# An antibody Fv against a DUF2442 protein

The target is a bacterial DUF2442 domain-containing protein, and the sequence used may cover just one domain of it.

Target sequence: MLRGQLPTSALAKSVAFDDSMMHVTLIDGRVISVPILWFPLLRDATSEQRKKYEIGGGGISLHWEDIDEDISVAGLMAGADMNSL

Starting Fv: VH: DVQLQESGPSLVKPSQTLSLTCSVTGDSITSLKWSWIRKFPGNRLEYMGYVSFKGSAYYNPSLKSRISITRDTSKNQYYLDLNSVTTEDTATYYCANRNLFYWGQGTLVTVSA VL: DIVLTQSPATLSVTPGNSVSLSCRASQSVSLYLHWYQQKSHESPRLLIKAASFLASGIPSRFSGSGSGTDFTLSINSVETEDFGMYFCQQKKSKTKTFGGGTKLEIK

Here is the predicted structure of the unmutated complex.
Amino acid sequence: MLRGQLPTSALAKSVAFDDSMMHVTLIDGRVISVPILWFPLLRDATSEQRKKYEIGGGGISLHWEDIDEDISVAGLMAGADMNSL
Amino acid sequence: DVQLQESGPSLVKPSQTLSLTCSVTGDSITSLKWSWIRKFPGNRLEYMGYVSFKGSAYYNPSLKSRISITRDTSKNQYYLDLNSVTTEDTATYYCANRNLFYWGQGTLVTVSA
Amino acid sequence: DIVLTQSPATLSVTPGNSVSLSCRASQSVSLYLHWYQQKSHESPRLLIKAASFLASGIPSRFSGSGSGTDFTLSINSVETEDFGMYFCQQKKSKTKTFGGGTKLEIK
Repeated sequence: MLRGQLPTSALAKSVAFDDSMMHVTLIDGRVISVPILWFPLLRDATSEQRKKYEIGGGGISLHWEDIDEDISVAGLMAGADMNSL
Repeated sequence: DVQLQESGPSLVKPSQTLSLTCSVTGDSITSLKWSWIRKFPGNRLEYMGYVSFKGSAYYNPSLKSRISITRDTSKNQYYLDLNSVTTEDTATYYCANRNLFYWGQGTLVTVSA
Repeated sequence: DIVLTQSPATLSVTPGNSVSLSCRASQSVSLYLHWYQQKSHESPRLLIKAASFLASGIPSRFSGSGSGTDFTLSINSVETEDFGMYFCQQKKSKTKTFGGGTKLEIK
């Protein structure tokens, strides 16, 4: 089985933050944890701004309208760089 | 790969509405934000605004009384309408994704009597 | 609006030599500064994202540095395909703004 041929199951259910990491919980139970430093707009955001996100496309994307940040969940799964798509 | 292509008239008369279409392939317009940018003679670039993944829009305040950005998800297209144009609106118009990583080829629109 | 001032307006260089292009912001944009190249009759092409990160497919002779208000794009050993316009762009604010550009031309 080739990893690049799997149907994506990378669908976000929720997002949480600690002091250094963003934790994205997927519908299938996995948690993707990435450094907040990879996302300067989230790093510079207040706790209240970080809480104000919306999940797009049934879990394929994350959106923080107030700080103009959008993140592809598939990109996080692939180990994408510190920049959002 | 994501591709964007602008279409619409190349000549518009003053006081009319400039209307452009951006056709997007390789991605759904419902997953990201999609922008319009223009480049004036003399190489000045101006960000015009975007339509969001939910269909709402953000407009550059300098344009907000004249601009509308909308979309049609069934055609995977989004649109620019700029009302009451003058010769100062002559520019090359580009569509692009939110982060401006993918750009269309651009279309020159001349506003002239 | 956040104003980006690029200098010089025109930079003449012999291929093989190195250059640096400046972009200065009227207020801090932290790391939220991108660099684009635009050749005649082409759309802008992303070179550098977030001040210093090379975009996919961009040659390593390009590099970026800076934060806050002062940013630099460097091109080591300029090649003939590098001639054209270079723009900086900030995404700190919702209304993104661009610098006025630097024209890189053959000496």

The site takes in helix residues such as P40, L41, R43 and E65, strand residues such as E54, I60, H63 and D68 to D70, and the C-terminal tail from M82 to L85. Binder residues always carry VH or VL and are numbered sequentially along each chain, not by an antibody scheme; unlabelled residues are the target's.

All structures and changes in binding here come from a computational model, not from experiment. Each mutant is made from, and compared with, the best design so far, called the incumbent.

## The acidic patch and its neighbours

The first mutant combines VH K33R with VL K91R. VH K33 forms salt bridges with E65, D68 and D70, while VL K91 rests against L41. The pair is predicted to be neutral, so the starting design stays. VH R33 makes the same three bridges and VL R91 hydrogen-bonds to the D68 backbone, but VH R98 loses several contacts with D68 and E69. The arginines seem to redistribute contacts around an acidic patch already well supplied with positive charge.

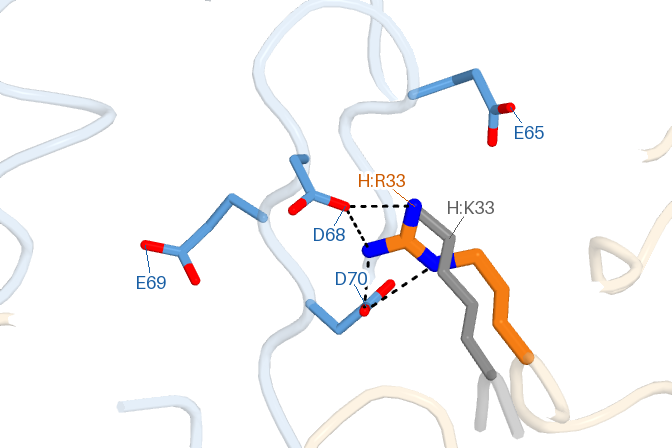
VH K33R beside E65, D68, E69 and D70, with the old side chain gray, the new one orange and target residues blue, as in all close-ups. These views use one predicted model apiece and draw its polar contacts as dashes; the text follows the consensus of the predictions, so the two can differ.

In CDR-H3, VH N99R is paired with VH F101Y. VH N99 hydrogen-bonds to the backbone of S84 and L85 and packs against L85, while VH F101 only grazes S84. This mutant is less likely to bind, by the model, and is dropped. It cannot be placed reliably on the target. Arginine may be too long to replace the asparagine's close backbone contacts, though the tyrosine could also be responsible.

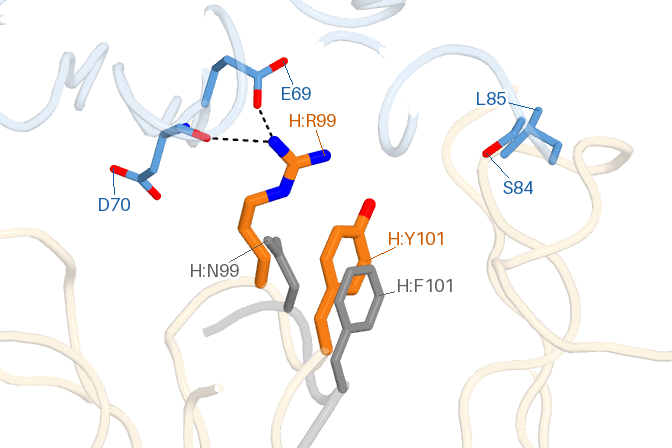
VH N99R and VH F101Y with E69, D70, S84 and L85.

VH K33R returns, now with VL L31D. VH K33 bridges the three acids, and VL L31 hardly reaches R43. The combination comes out ahead in the prediction and becomes the incumbent. VH R33 preserves the bridges, and VL D31 adds one to R43. That new charge pair is the likelier source of the gain, although neither substitution is tested alone.

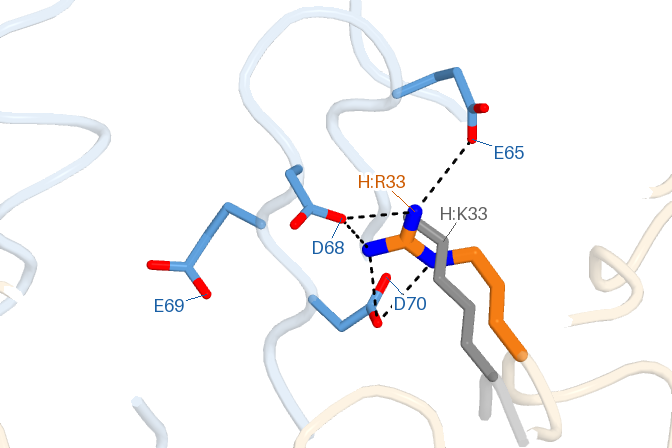
VH K33R among E65, D68, E69 and D70.

Next, VH L32R accompanies VL D31I. The leucine lightly brushes H63, and the aspartate holds the bridge to R43. The prediction is strongly deleterious, and the incumbent stands. No dependable pose emerges. Isoleucine cannot form the bridge, and arginine may fit poorly in the leucine's place, but their effects cannot be separated.

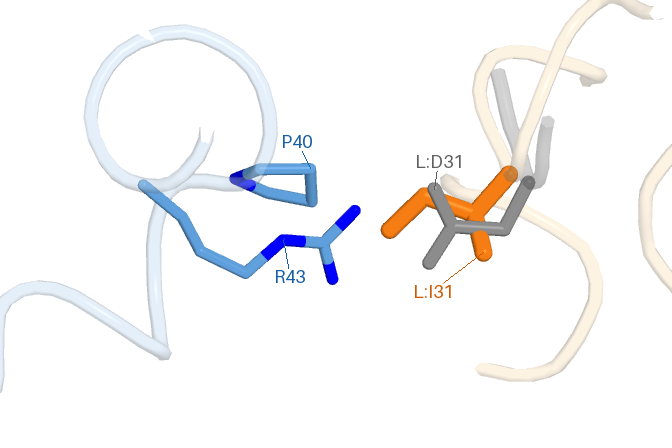
VL D31I near P40 and R43, with the mutant laid onto the earlier design's pose.

VH Y50R and VL A50V replace a tyrosine that hydrogen-bonds to E65 and an alanine at the edge of P40. The mutant comes out behind in the prediction and is discarded. VH R50 does bridge to E65 and VL V50 packs against P40, yet VH R98 loses its bridge to D68. Another cation may simply compete with those already serving the acidic patch.

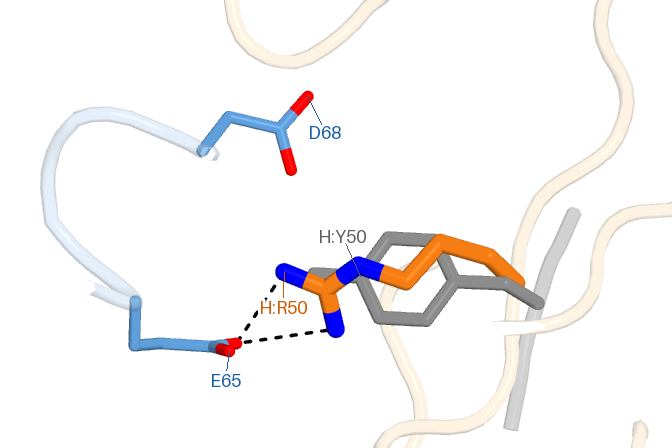
VH Y50R with E65 and D68.

## The CDR-H1 and light-chain contacts

VH D27I is combined with VL D31Y. VH D27 makes only glancing contact with I60, while VL D31 pairs with R43. The model predicts a deleterious effect, so neither is kept. VH I27 finds no stable partner. VL Y31 packs against P40 and R43 and hydrogen-bonds to the arginine, but these contacts may be a poor trade for a complementary charge.

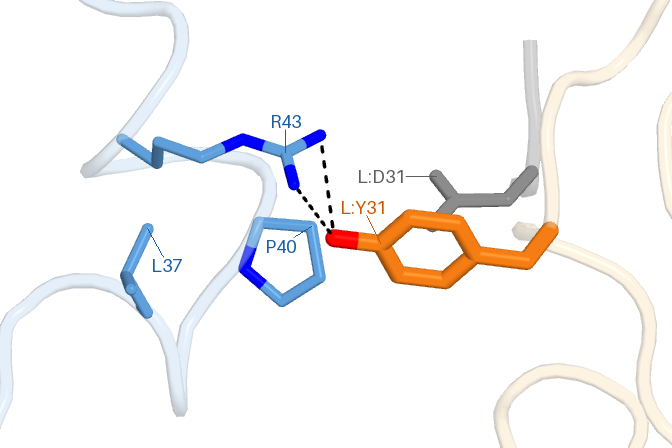
VL D31Y beside L37, P40 and R43.

VL S56T and VL K96G alter residues that, in the incumbent, just skim N83 and D68 respectively. Together they are predicted to be neutral, and the incumbent stays. The threonine brushes A80, D81 and S84, the glycine has no lasting contact, and nearby side chains trade partners. Neither original side chain appears essential here.

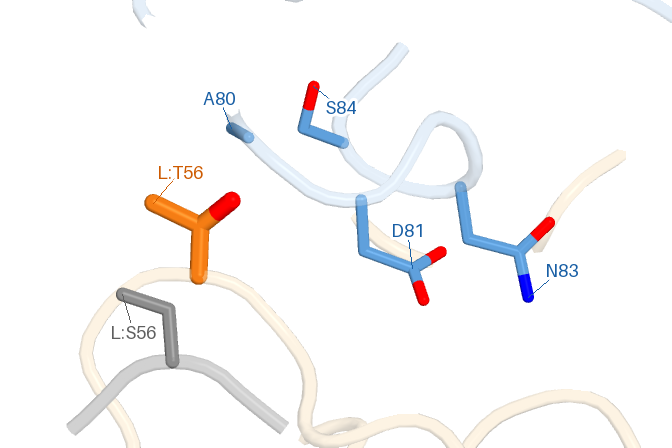
VL S56T near A80, D81, N83 and S84.

VL D31K, on its own, reverses the charge of the residue bridging to R43. The mutant is less likely to bind, by the model, and is set aside. The lysine makes no steady contact with the target. This isolates the position and supports the inference from the isoleucine and tyrosine mutants: an acid suits the spot facing R43, where a lysine would be repelled.

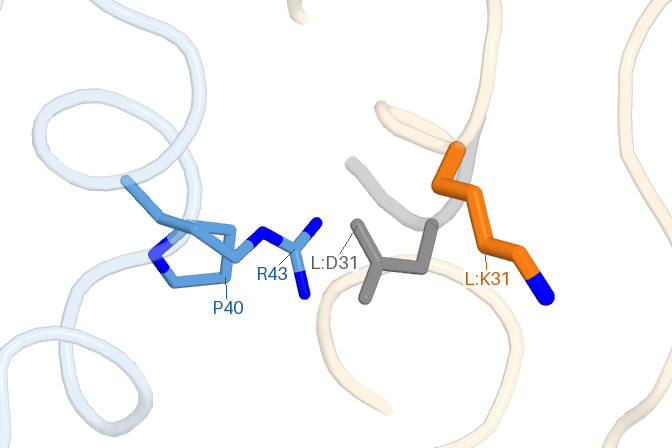
VL D31K with P40 and R43.

VH L32I swaps a leucine in faint contact with H63 for its isomer. It falls behind in the prediction and is not retained. Isoleucine touches H63 just as faintly, so the contacts do not explain the loss. With the arginine mutant also behind, the leucine's shape may matter to the conformation of CDR-H1.

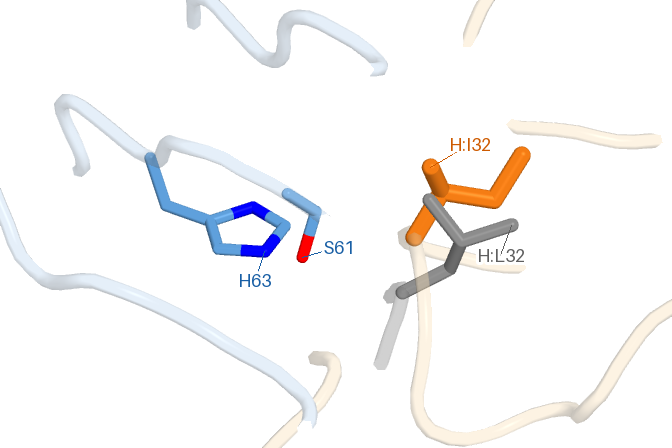
VH L32I beside S61 and H63.

VH D27Y comes with VL A55R. The aspartate sits at the fringe of I60 and the alanine at the fringe of N83. The pair is predicted to be beneficial, and both pass into the new incumbent. VH Y27 packs against I60 and L85, whereas VL R55 has no persistent target contact. The ring plausibly spans two hydrophobic side chains that neither aspartate nor isoleucine engages well, though an indirect contribution from the arginine remains possible.

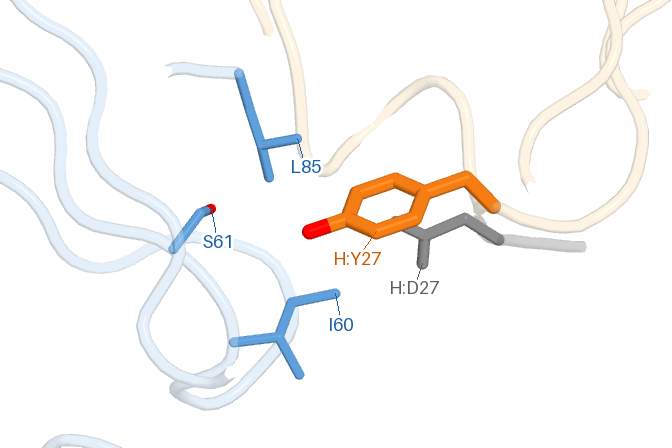
VH D27Y with I60, S61 and L85.

## The strand face and adjoining acids

VH F53L changes a CDR-H2 ring that now lies against H63. This mutant is more likely to bind, by the model, and takes over as incumbent. Leucine packs against both E54 and H63. Hydrogen bonds also appear from VH S31 to the G57 backbone, VH N99 to D70, and VL K49 to the M82 backbone. The smaller side chain may let the whole Fv settle more closely.

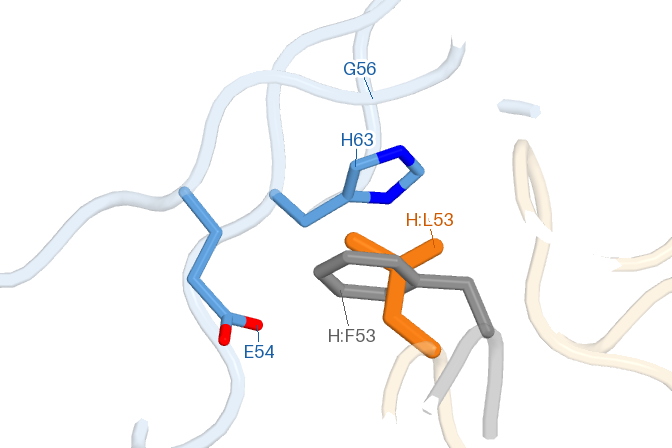
VH F53L against E54, G56 and H63.

VH S31D replaces a serine that hydrogen-bonds to the G57 backbone, packs against I60 and makes main-chain bonds to S61 and H63. The prediction is essentially unchanged, so serine stays. Aspartate loses the G57 bond but preserves the rest, suggesting that the main chain matters more here than the hydroxyl.

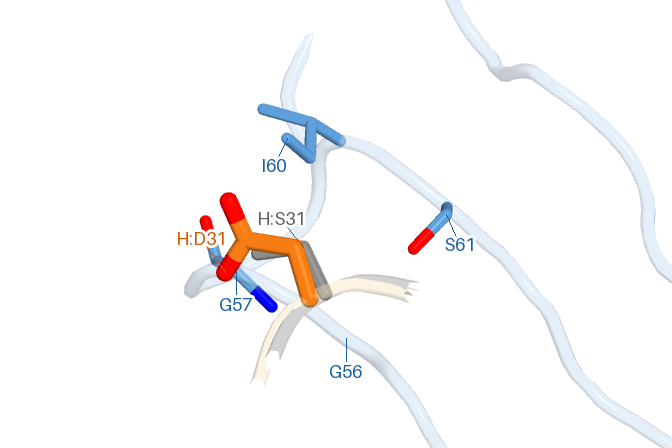
VH S31D with G56, G57, I60 and S61.

VH Y50R is tried again, with VH L53W. The tyrosine packs against and hydrogen-bonds to E65, and the leucine contacts E54 and H63. The mutant comes out far behind in the prediction and is dropped. The pose shifts: VH R50 bridges to D68 instead of contacting E65, and VH W53 adds G56 to the leucine's partners. Meanwhile VH Y27 leaves I60 and VH L32 leaves L85. The bulky indole, the extra charge or both may push CDR-H1 out of position.

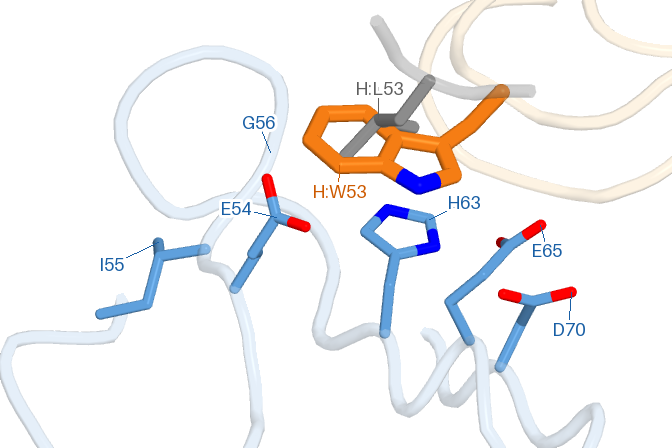
VH L53W among E54, I55, G56, H63, E65 and D70.

VL K91R is now tested alone. The lysine packs against L41 and D68 and hydrogen-bonds to the D68 backbone. The substitution is predicted to be neutral and is not adopted. Arginine retains the hydrogen bond and gains a bridge to E69 but gives up the packing, apparently an even exchange.

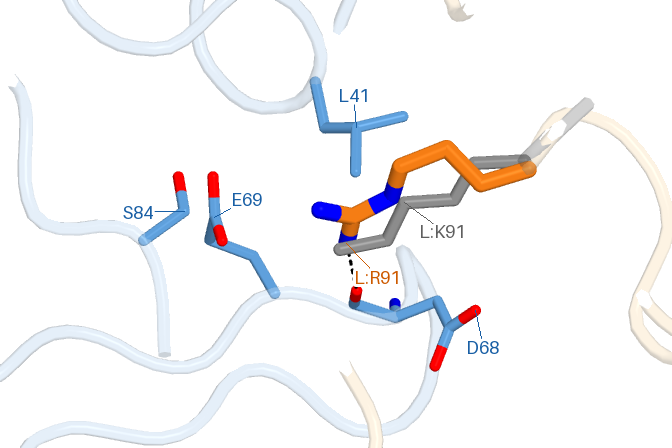
VL K91R with L41, D68, E69 and S84.

VH Y50F and VH L53F remove the hydroxyl that bonds to E65 and restore the original ring in place of the leucine touching E54 and H63. The pair is predicted to be deleterious, leaving the incumbent in place. VH F50 has no steady contact, and VH R33 also loses its E65 bridge. VH F53 touches the same residues as leucine, but the G57 and D70 hydrogen bonds that arrived with leucine disappear. Undoing that earlier gain may explain the result, so the hydroxyl's own value is uncertain.

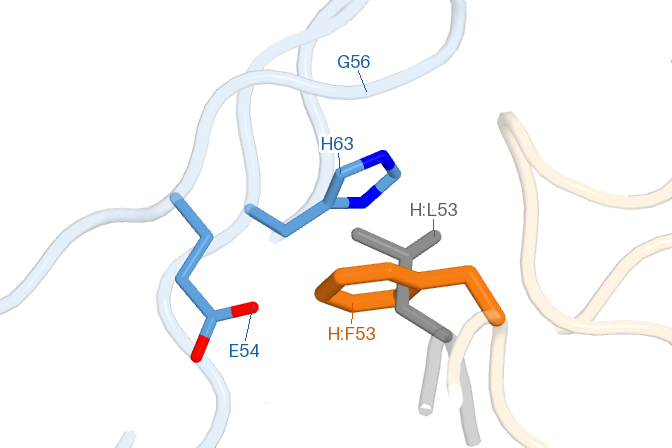
VH L53F beside E54, G56 and H63.

## Around the C-terminal tail

VH R98Y is joined by VH N99S. The arginine bridges to D68, while the asparagine hydrogen-bonds to D70 and the L85 backbone and packs against L85. By the model, this mutant is much less likely to bind, and it is discarded. VH Y98 hydrogen-bonds to and packs against D68, and VH S99 still holds the tail, but the D70 bond is gone. Both VH R98 and VL K96 no longer supply bridges to D68, which probably leaves that acid poorly compensated, though either substitution could contribute.

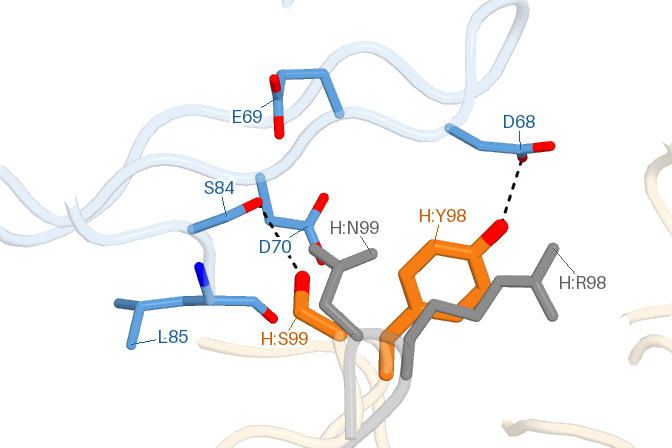
VH R98Y and VH N99S with D68, E69, D70, S84 and L85.

VL S56A trims a serine that has no regular target contact. The predicted effect is neutral, and the incumbent is kept. Alanine merely brushes D81. As with threonine, the position seems too peripheral for a small change to matter.

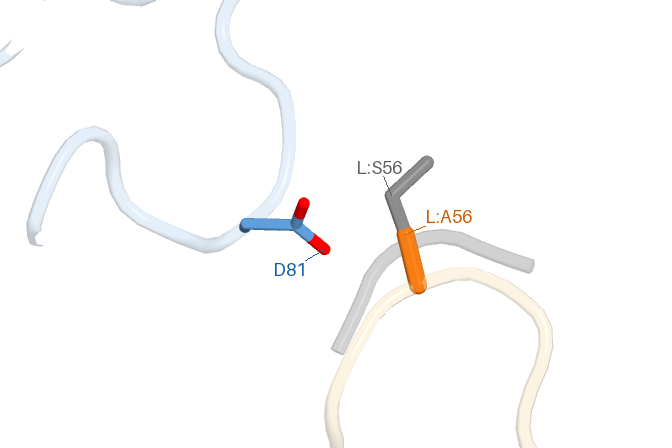
VL S56A near D81.

## What the target wants

The best design overall carries VH D27Y, VH K33R, VH F53L, VL L31D and VL A55R. It is predicted to bind far better than the starting Fv, with moderate confidence in the modelled interface.

Final Fv: VH: DVQLQESGPSLVKPSQTLSLTCSVTGYSITSLRWSWIRKFPGNRLEYMGYVSLKGSAYYNPSLKSRISITRDTSKNQYYLDLNSVTTEDTATYYCANRNLFYWGQGTLVTVSA VL: DIVLTQSPATLSVTPGNSVSLSCRASQSVSDYLHWYQQKSHESPRLLIKAASFLRSGIPSRFSGSGSGTDFTLSINSVETEDFGMYFCQQKKSKTKTFGGGTKLEIK

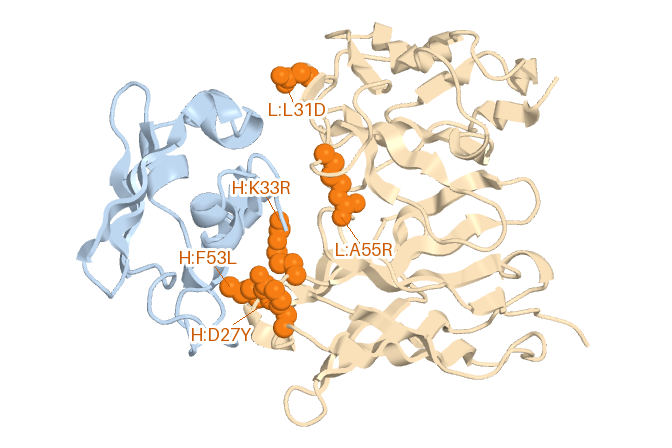
The final complex, target pale blue and binder pale orange, with side chains that differ from the start as orange spheres.

The predictions favor matching charges locally. E65, D68 and D70 are served by VH R33, with VH R98 and VL K96 also on D68, while VH K54 pairs with E54. R43 calls for an acid at VL 31, even with D44 nearby.

For packing, they favor tyrosine at VH 27 across I60 and L85, leucine at VH 32, and leucine rather than a ring at VH 53. VL Y32 covers P40 and L41, and VL F53 covers M82. The favored hydrogen-bonding residues are VH Y50 at E65 and VH N99 between D70 and the tail, although their replacements are only tested in pairs.

The model argues against a neutral or positive residue facing R43, arginine at VH 50, and replacing the CDR-H3 arginine and asparagine together. It tolerates the substitutions tried at VH 31, VL 56, VL 91 and VL 96, but predicts no gain from them.